Designing an antibody against a Bacteroidota DUF2750 protein

An aspartate stands out on a lysine-rich helix of our target, a DUF2750 domain-containing protein from Bacteroidota. It offers a negative charge among positive ones, with a phenylalanine next door. Our binder is an antibody Fv, numbered sequentially along each chain.

Target sequence: MNLKEKENIIKLEPFKRYQYFIKKIADFEELWTIVNENGDYAISEVDDHSLISFWTAEEFILSNLDKGWENYRPLKICLEDLENELFKIIASENYLVNVFPINGKSGFVVSLEEFRRDLNEELDKIQ

Starting design: VH: QVQLKESGPGLVAPSQSLSITCTVSGFSLTDTSSNWIRQPPGKGLEWLGMIYSKGKTNYNSALKSRLSITKDNSKSQVFLKMNSLQTDDTARYYCARGSIRFIGSGGLEYWGQGTLVTVSA VL: DIQMTQTTSSLSASLGDRVTISCRASHDIENWLNWYQQKPDGTLKLLIYYAEFLDSGVPSRFSGSGSGTDYSLTISNLEQEDVATYFCQQGENKPLTFGGGTKLEIK

Folding the sequences together gives this model.
């Protein structure tokens, strides 16, 4: 990833990183999450909510993993698998989506419905 | 060294089709979007459309029925085709690379020199 | 479509001056605003992206500011090489749209 792109993105507020995330994954058709050694998705528990976290690039994961995630690894997900498989898991488990957490700080948290709406709107602009 | 160069026909008769080729070097067409912009003599800039890194397209709705943008990644070429030309399609046509410094910004980081297309009876 | 307006079409200033070029969007574009320089020979160069970030190699005397619908490009210590037409362009939504341009001349 371009160094200047990385520098610009880490300075953004969470909602701005979310907007960038949506545009980036709609264009490049890939995103990243973290999994344990067995391939199970890493799920954060915050209050009464279970969160799955997403990033645009591996570099943001490797430099931002907090304590407690030492045994987790980055996993690239193509957009097709997100839409056809992972959305079903998120819905059935009632997860929220935590977009682009960095530097020990929370990302922008959205419901699956909000996430799908925003992604579909961006994809419609692409045709 | 990033470079883009447009190659077009120069002069085209009304009602005919325009084909312009943008040849790029110093980057891969899969790194970001490729865009087409035109500028009529003495006037402003009009975005025509783009082709995304994965090959999907987006066209300016005002011109969509007449435009086709394609590319060949292996040849480092982007193609613009425009049908049913009229005299007000006379312009300098540019290809430009989308910014990789901020993907999604809509910024056009590198431009070709542009090629003049004159539509005259 | 989002319309971009540069109400000043032509601007004349002296060497060393500080000039400000304004750009207004018809809708909130949330800082998805870019600035370009077009030299008299037609050569185009990106100056500013995302309202405030300088592109590589752009002199620090150029700066961008604004939010919402109102944006500005500022050139400090105006130099002869700054003779050009300056365009704003929004990247919030398609079609990408440009302002009408502001031609800068040195008197």

Structures and outcomes alike come from computer prediction, and none is measured. At the start, heavy-chain CDR-H2 meets that aspartate, target Asp27, while CDR-H3 reaches from target Lys4 to Phe28 and the light chain lies alongside. Each step mutates the baseline, the best design so far.

1. Q: Does heavy-chain Ile103→Pro/light-chain Lys94→Arg do anything to binding?

A: Yes, it is predicted to strengthen it, and the pair becomes the baseline. Heavy-chain position 103 stays against target Lys24 but trades Phe28 for Glu5. Light-chain Arg94 comes near target Lys23, a like charge, while heavy-chain Thr57 and light-chain Glu92 gain backbone hydrogen bonds at the target's C-terminal end. Proline may stiffen CDR-H3 usefully, but we cannot divide the credit.

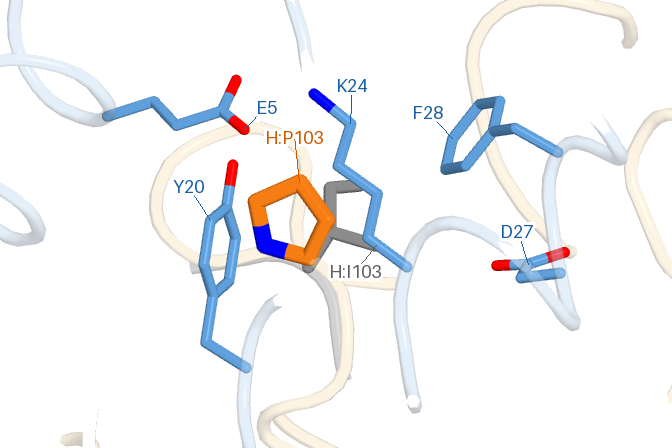
Heavy-chain Ile103→Pro near target Glu5, Lys24 and Phe28, with the old side chain gray, the new one orange and target residues blue. Only one of the repeated predictions is pictured each time, with dashes for its possible hydrogen bonds; the text counts only contacts that most of the models share.

2. Q: Could you tell me whether heavy-chain Pro103→Leu is likely to hurt the interaction?

A: Yes, it likely hurts badly, so proline stays. Its ring rests against target Glu5 and Lys24, whereas leucine yields no reliable complex. Proline and the original isoleucine both restrict the backbone more than leucine does, so loop shape may matter here.

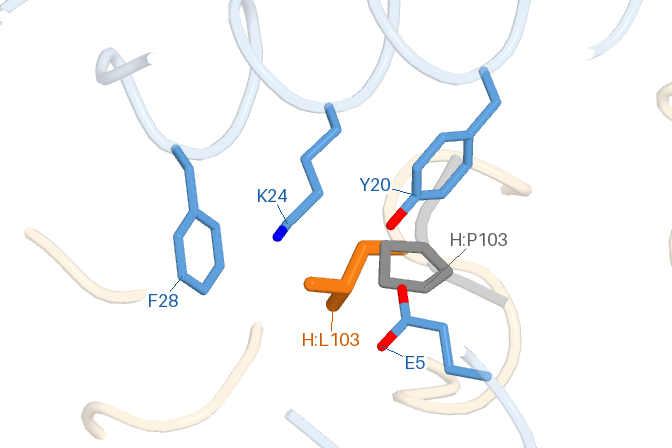
Heavy-chain Pro103→Leu beside target Glu5, Tyr20, Lys24 and Phe28.

3. Q: Does heavy-chain Ser53→Ile disrupt association with the target?

A: Yes, predicted association suffers, and we keep serine. Both side chains touch target Phe28, and heavy-chain Pro103 now reaches it too. These contacts do not explain the loss.

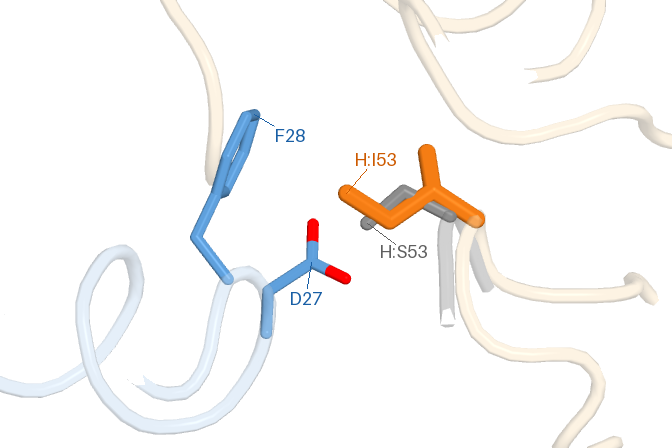
Heavy-chain Ser53→Ile beside target Asp27 and Phe28.

4. Q: Is heavy-chain Arg101→Ala an upgrade?

A: Yes, a predicted upgrade, and our new baseline. Alanine preserves both the contact with target Lys4 and the backbone hydrogen bond to target Asn8. Neither requires arginine's long side chain, and removing a positive charge beside a lysine plausibly helps.

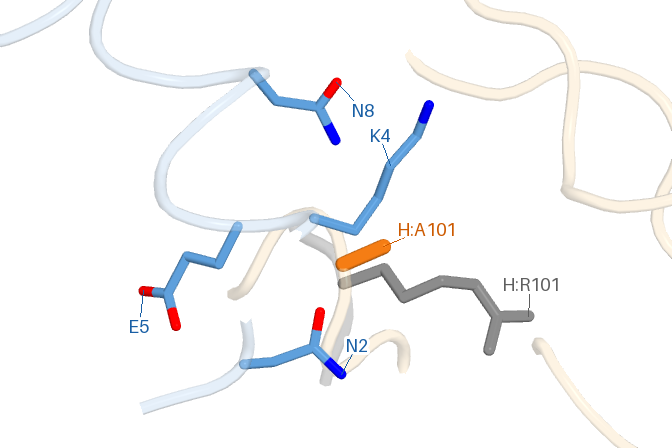
Heavy-chain Arg101→Ala among target Asn2, Lys4, Glu5 and Asn8.

5. Q: On this baseline, does heavy-chain Pro103→Leu retain less affinity?

A: Yes, far less is predicted, and we discard it. Proline now nestles against target Tyr20 as well as Glu5 and Lys24. Leucine again gives no trustworthy docking arrangement, so trimming the nearby arginine has not rescued it.

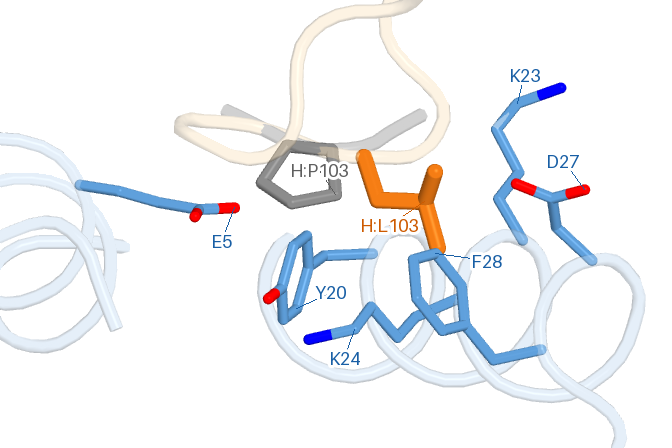
Heavy-chain Pro103→Leu with target Glu5, Tyr20, Lys24 and Phe28.

6. Q: Does heavy-chain Ala101→Trp/light-chain Phe53→Met change binding at all?

A: Yes, predicted binding weakens sharply, and the baseline stands. Both original residues contact target Asn8, but the mutant cannot be placed with confidence. A broad, rigid tryptophan might crowd that helix, though this pair alone cannot assign blame.

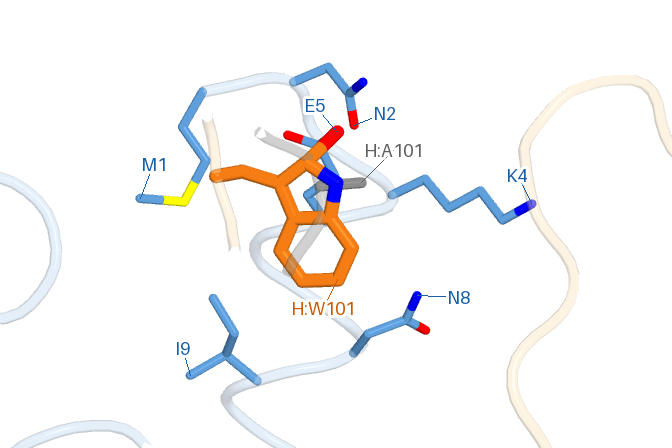
Heavy-chain Ala101→Trp near target Lys4, Glu5, Asn8 and Ile9.

7. Q: Is heavy-chain Lys54→Arg/Lys56→Thr likely to hurt the interaction?

A: Yes, it likely does, so neither is kept. Heavy-chain Arg54 forms salt bridges with target Asp27 and Glu29 but leaves Phe28. Heavy-chain Thr56 gives up lysine's salt bridge to target Glu29 and its contact with Ile126. New charge pairs do not guarantee a better design.

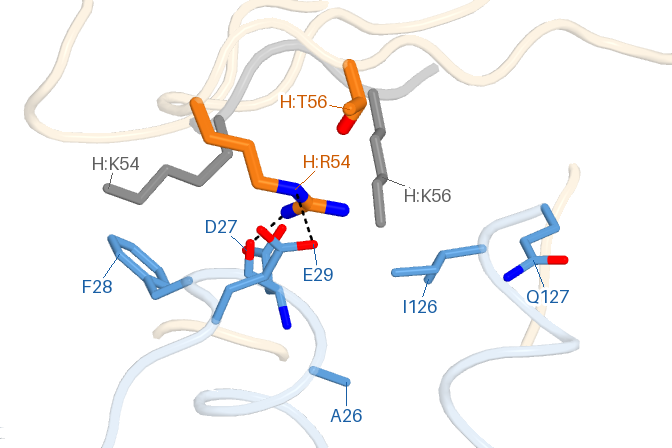
Heavy-chain Lys54→Arg/Lys56→Thr near target Asp27, Phe28, Glu29 and Ile126.

8. Q: Does heavy-chain Lys56→Asn/Gly104→Ser disrupt association?

A: No, association is promoted in the model, and both are carried forward. Heavy-chain Asn56 loses the hold on target Glu29 and Ile126. But where glycine only grazed target Lys23, heavy-chain Ser104 leans on it and hydrogen-bonds to target Asp27. Light-chain Glu92 also gains a salt bridge with target Lys125, as CDR-H2 sheds further contacts.

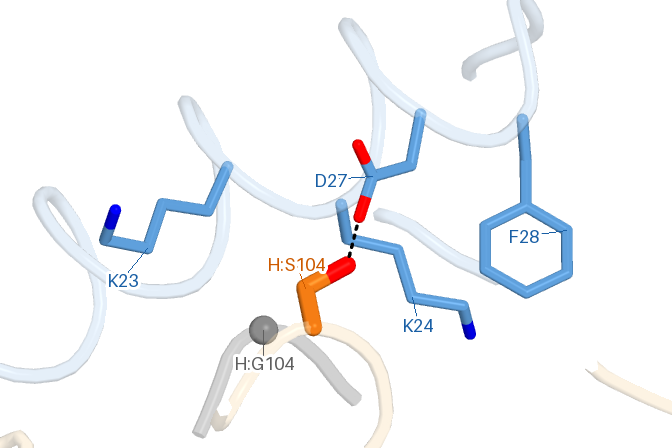
Heavy-chain Gly104→Ser beside target Lys23, Lys24, Asp27 and Phe28.

9. Q: Is heavy-chain Phe102→Glu an upgrade?

A: No, a steep predicted downgrade, and phenylalanine stays. Its ring lies against target Ile9 and Tyr20, and glutamate leaves no credible complex. Burying a charge against this hydrophobic patch is probably too costly.

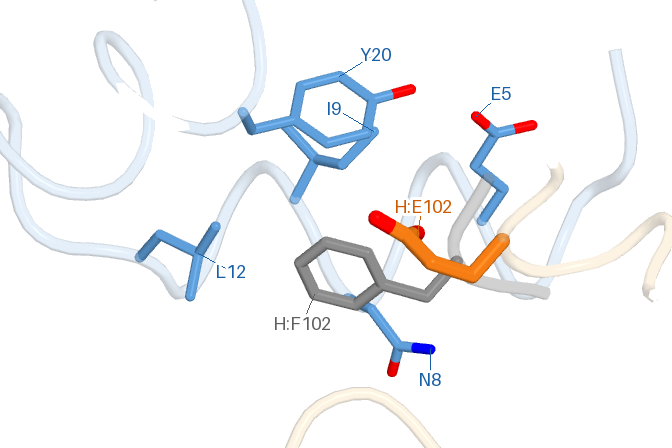
Heavy-chain Phe102→Glu facing target Ile9, Leu12 and Tyr20.

10. Q: Does the heavy-chain Ser104→Gly/light-chain Asn93→Ser variant retain less affinity than the baseline?

A: Yes, much less by prediction, so we drop it. Glycine has no hydroxyl for target Asp27 and scarcely reaches Lys23. Light-chain Ser93 still touches target Lys125, as asparagine did. The missing hydrogen bond is the visible loss, but either mutation could contribute.

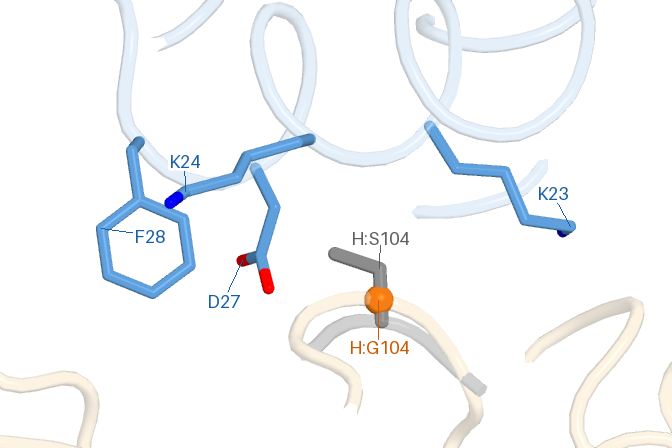
Heavy-chain Ser104→Gly near target Lys23 and Asp27.

11. Q: Does heavy-chain Asn58→Leu do anything to binding?

A: Not really, it is computed to be about neutral, and asparagine stays. A hydrogen bond to the backbone of target Ile126 gives way to nonpolar contact with the same residue, apparently an even trade.

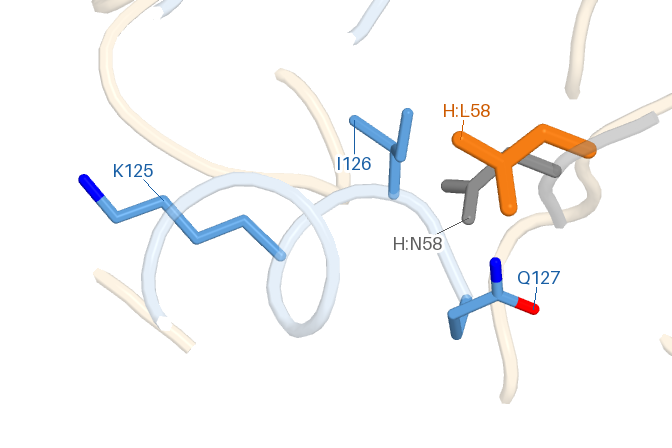
Heavy-chain Asn58→Leu beside target Lys125, Ile126 and Gln127.

12. Q: Would you expect heavy-chain Ala101→Glu/light-chain Gly91→Gln to hurt the interaction?

A: Yes, it likely hurts severely, and the baseline holds. Heavy-chain Glu101 leaves target Lys4 and Asn8 for Met1, Glu5 and a backbone hydrogen bond to Lys24. Light-chain position 91 only brushes target Lys23 either way. Repulsion from target Glu5 is a plausible cause, though untested alone.

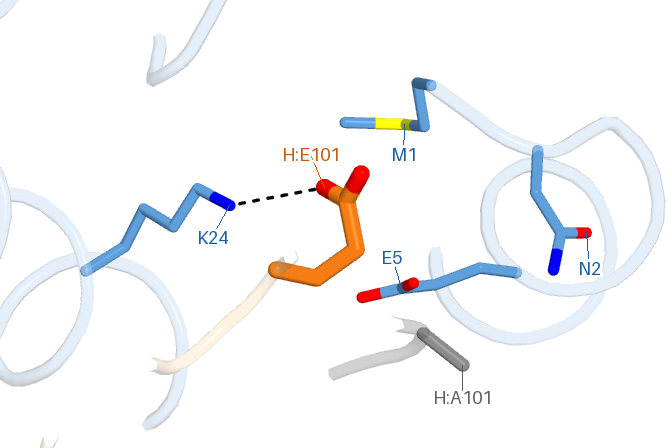
Heavy-chain Ala101→Glu near target Met1, Glu5 and Lys24, with the old binder laid onto the new pose.

13. Q: Does heavy-chain Ser104→Gly by itself disrupt association?

A: Yes, modelled association is disrupted, and serine remains. The hydrogen bond to target Asp27 disappears, as does the salt bridge from light-chain Glu92 to target Lys125. CDR-H2 regains contacts with target Lys125 and Ile126, evidently without compensating. This isolates serine's contribution to step 8, and suggests that light-chain Ser93 deepened the loss in step 10.

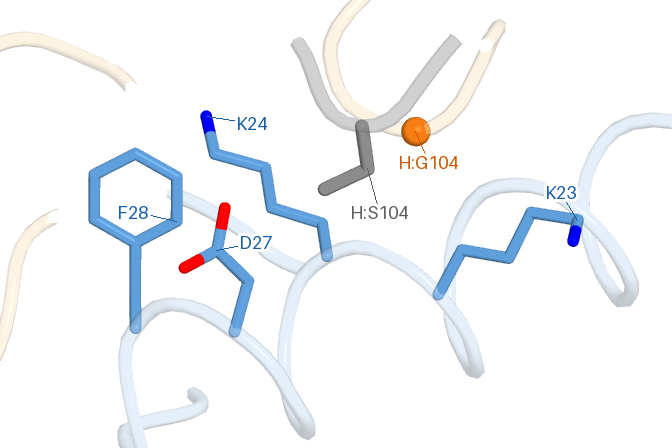
Heavy-chain Ser104→Gly with target Lys23, Lys24, Asp27 and Phe28.

14. Q: Is light-chain Phe53→Met an upgrade?

A: No, more of a sidegrade in the prediction, so we keep phenylalanine. Methionine maintains contact with target Asn8 and lets go of Leu12 at little apparent cost. That points to heavy-chain Trp101 as the likelier trouble in step 6.

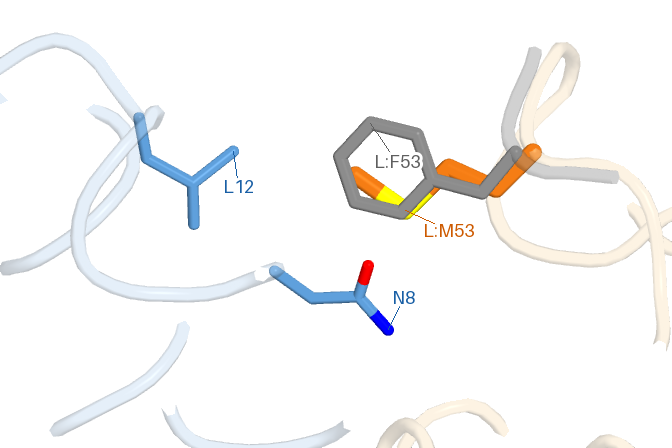
Light-chain Phe53→Met beside target Asn8 and Leu12.

15. Q: Does the light-chain Asn93→Arg variant retain less affinity than the baseline?

A: No, it is predicted to hold more, and it becomes the baseline. Arginine lies against target Lys125 just as asparagine did, so the benefit may be indirect. Heavy-chain Tyr52 gains a hydrogen bond to target Asp27, heavy-chain Ser104 settles against that aspartate, and light-chain Gly91 gains a backbone hydrogen bond to target Lys23.

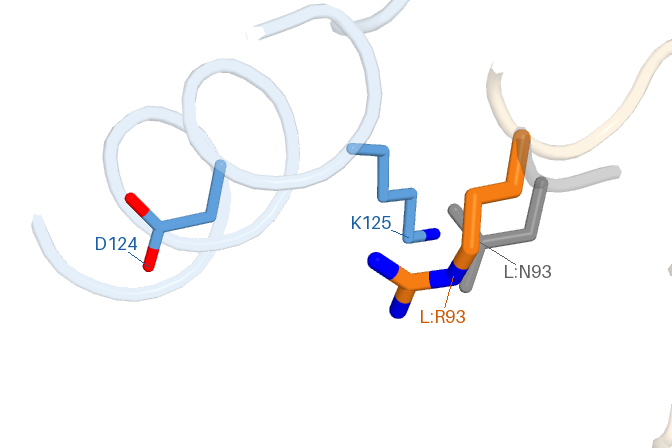
Light-chain Asn93→Arg near target Asp124 and Lys125.

16. Q: Does heavy-chain Ala101→Asn/light-chain Glu92→Trp affect binding?

A: Yes, it greatly weakens predicted binding, and neither is adopted. Heavy-chain Asn101 keeps alanine's contacts. Light-chain Trp92 lies against target Gln19 and Lys23 but forfeits the salt bridge to Lys125, and light-chain Gly91 and Arg94 lose backbone hydrogen bonds. That makes tryptophan the stronger suspect, without proving it.

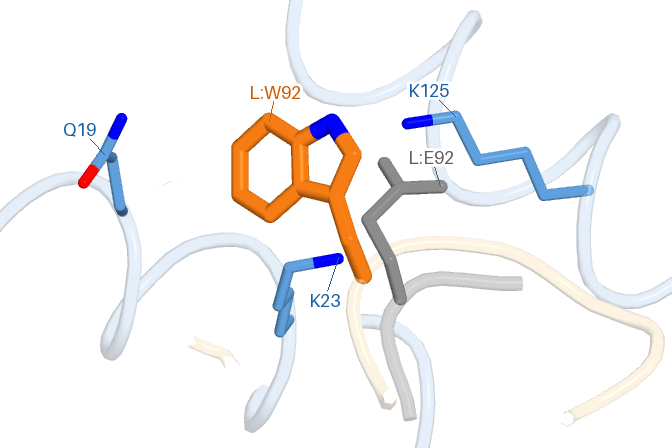
Light-chain Glu92→Trp among target Gln19, Lys23 and Lys125.

17. Q: Could you say whether light-chain Gly91→Asp/Arg93→Tyr is likely to hurt the interaction?

A: Yes, it likely hurts a great deal, and the baseline is unchanged. Glycine's backbone bonds to target Lys23 and arginine touches target Lys125, but the mutant has no dependable pose. Position 91 may lack room for a side chain, which would fit step 12, although neither step tests it alone.

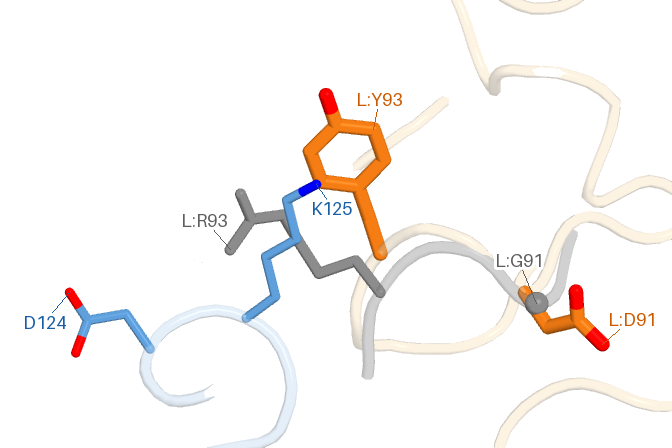
Light-chain Gly91→Asp/Arg93→Tyr, with target Asp124 and Lys125.

The best design comes from step 15, with a confidently modelled interface and far better predicted binding than the start. It carries heavy-chain Lys56→Asn/Arg101→Ala/Ile103→Pro/Gly104→Ser and light-chain Asn93→Arg/Lys94→Arg.

Final design: VH: QVQLKESGPGLVAPSQSLSITCTVSGFSLTDTSSNWIRQPPGKGLEWLGMIYSKGNTNYNSALKSRLSITKDNSKSQVFLKMNSLQTDDTARYYCARGSIAFPSSGGLEYWGQGTLVTVSA VL: DIQMTQTTSSLSASLGDRVTISCRASHDIENWLNWYQQKPDGTLKLLIYYAEFLDSGVPSRFSGSGSGTDYSLTISNLEQEDVATYFCQQGERRPLTFGGGTKLEIK

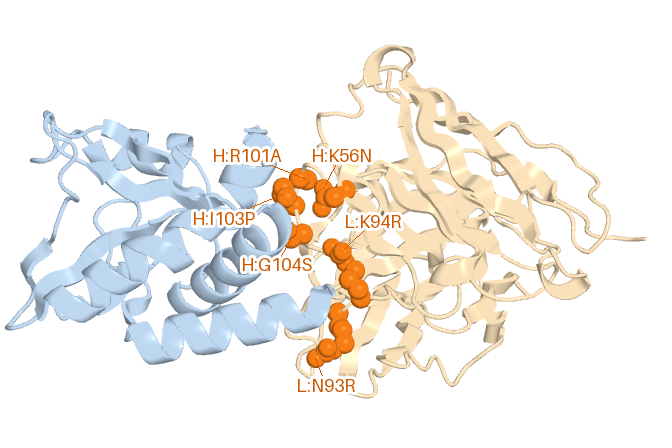
The whole final complex, with the target pale blue, the binder pale orange and side chains that differ from the start as orange spheres.

So what does this target want? In the heavy chain, the predictions favor a small, uncharged residue at 101 beside target Lys4 and Asn8, and a hydrophobic ring at 102 against target Ile9 and Tyr20. They favor proline at 103 and serine at 104, whose hydroxyl joins heavy-chain Tyr52 and light-chain Arg94 around target Asp27. In the light chain, they favor arginine at 93 and, less certainly, glycine at 91 and glutamate at 92, facing target Lys23 and Lys125. Heavy-chain 58 tolerates leucine, and light-chain 53 tolerates methionine.

The predictions argue against heavy-chain Ile53, Glu102, Leu103 and Gly104. On the weaker evidence of paired mutations, they also discourage tryptophan or glutamate at heavy-chain 101 and larger side chains at light-chain 91 and 92.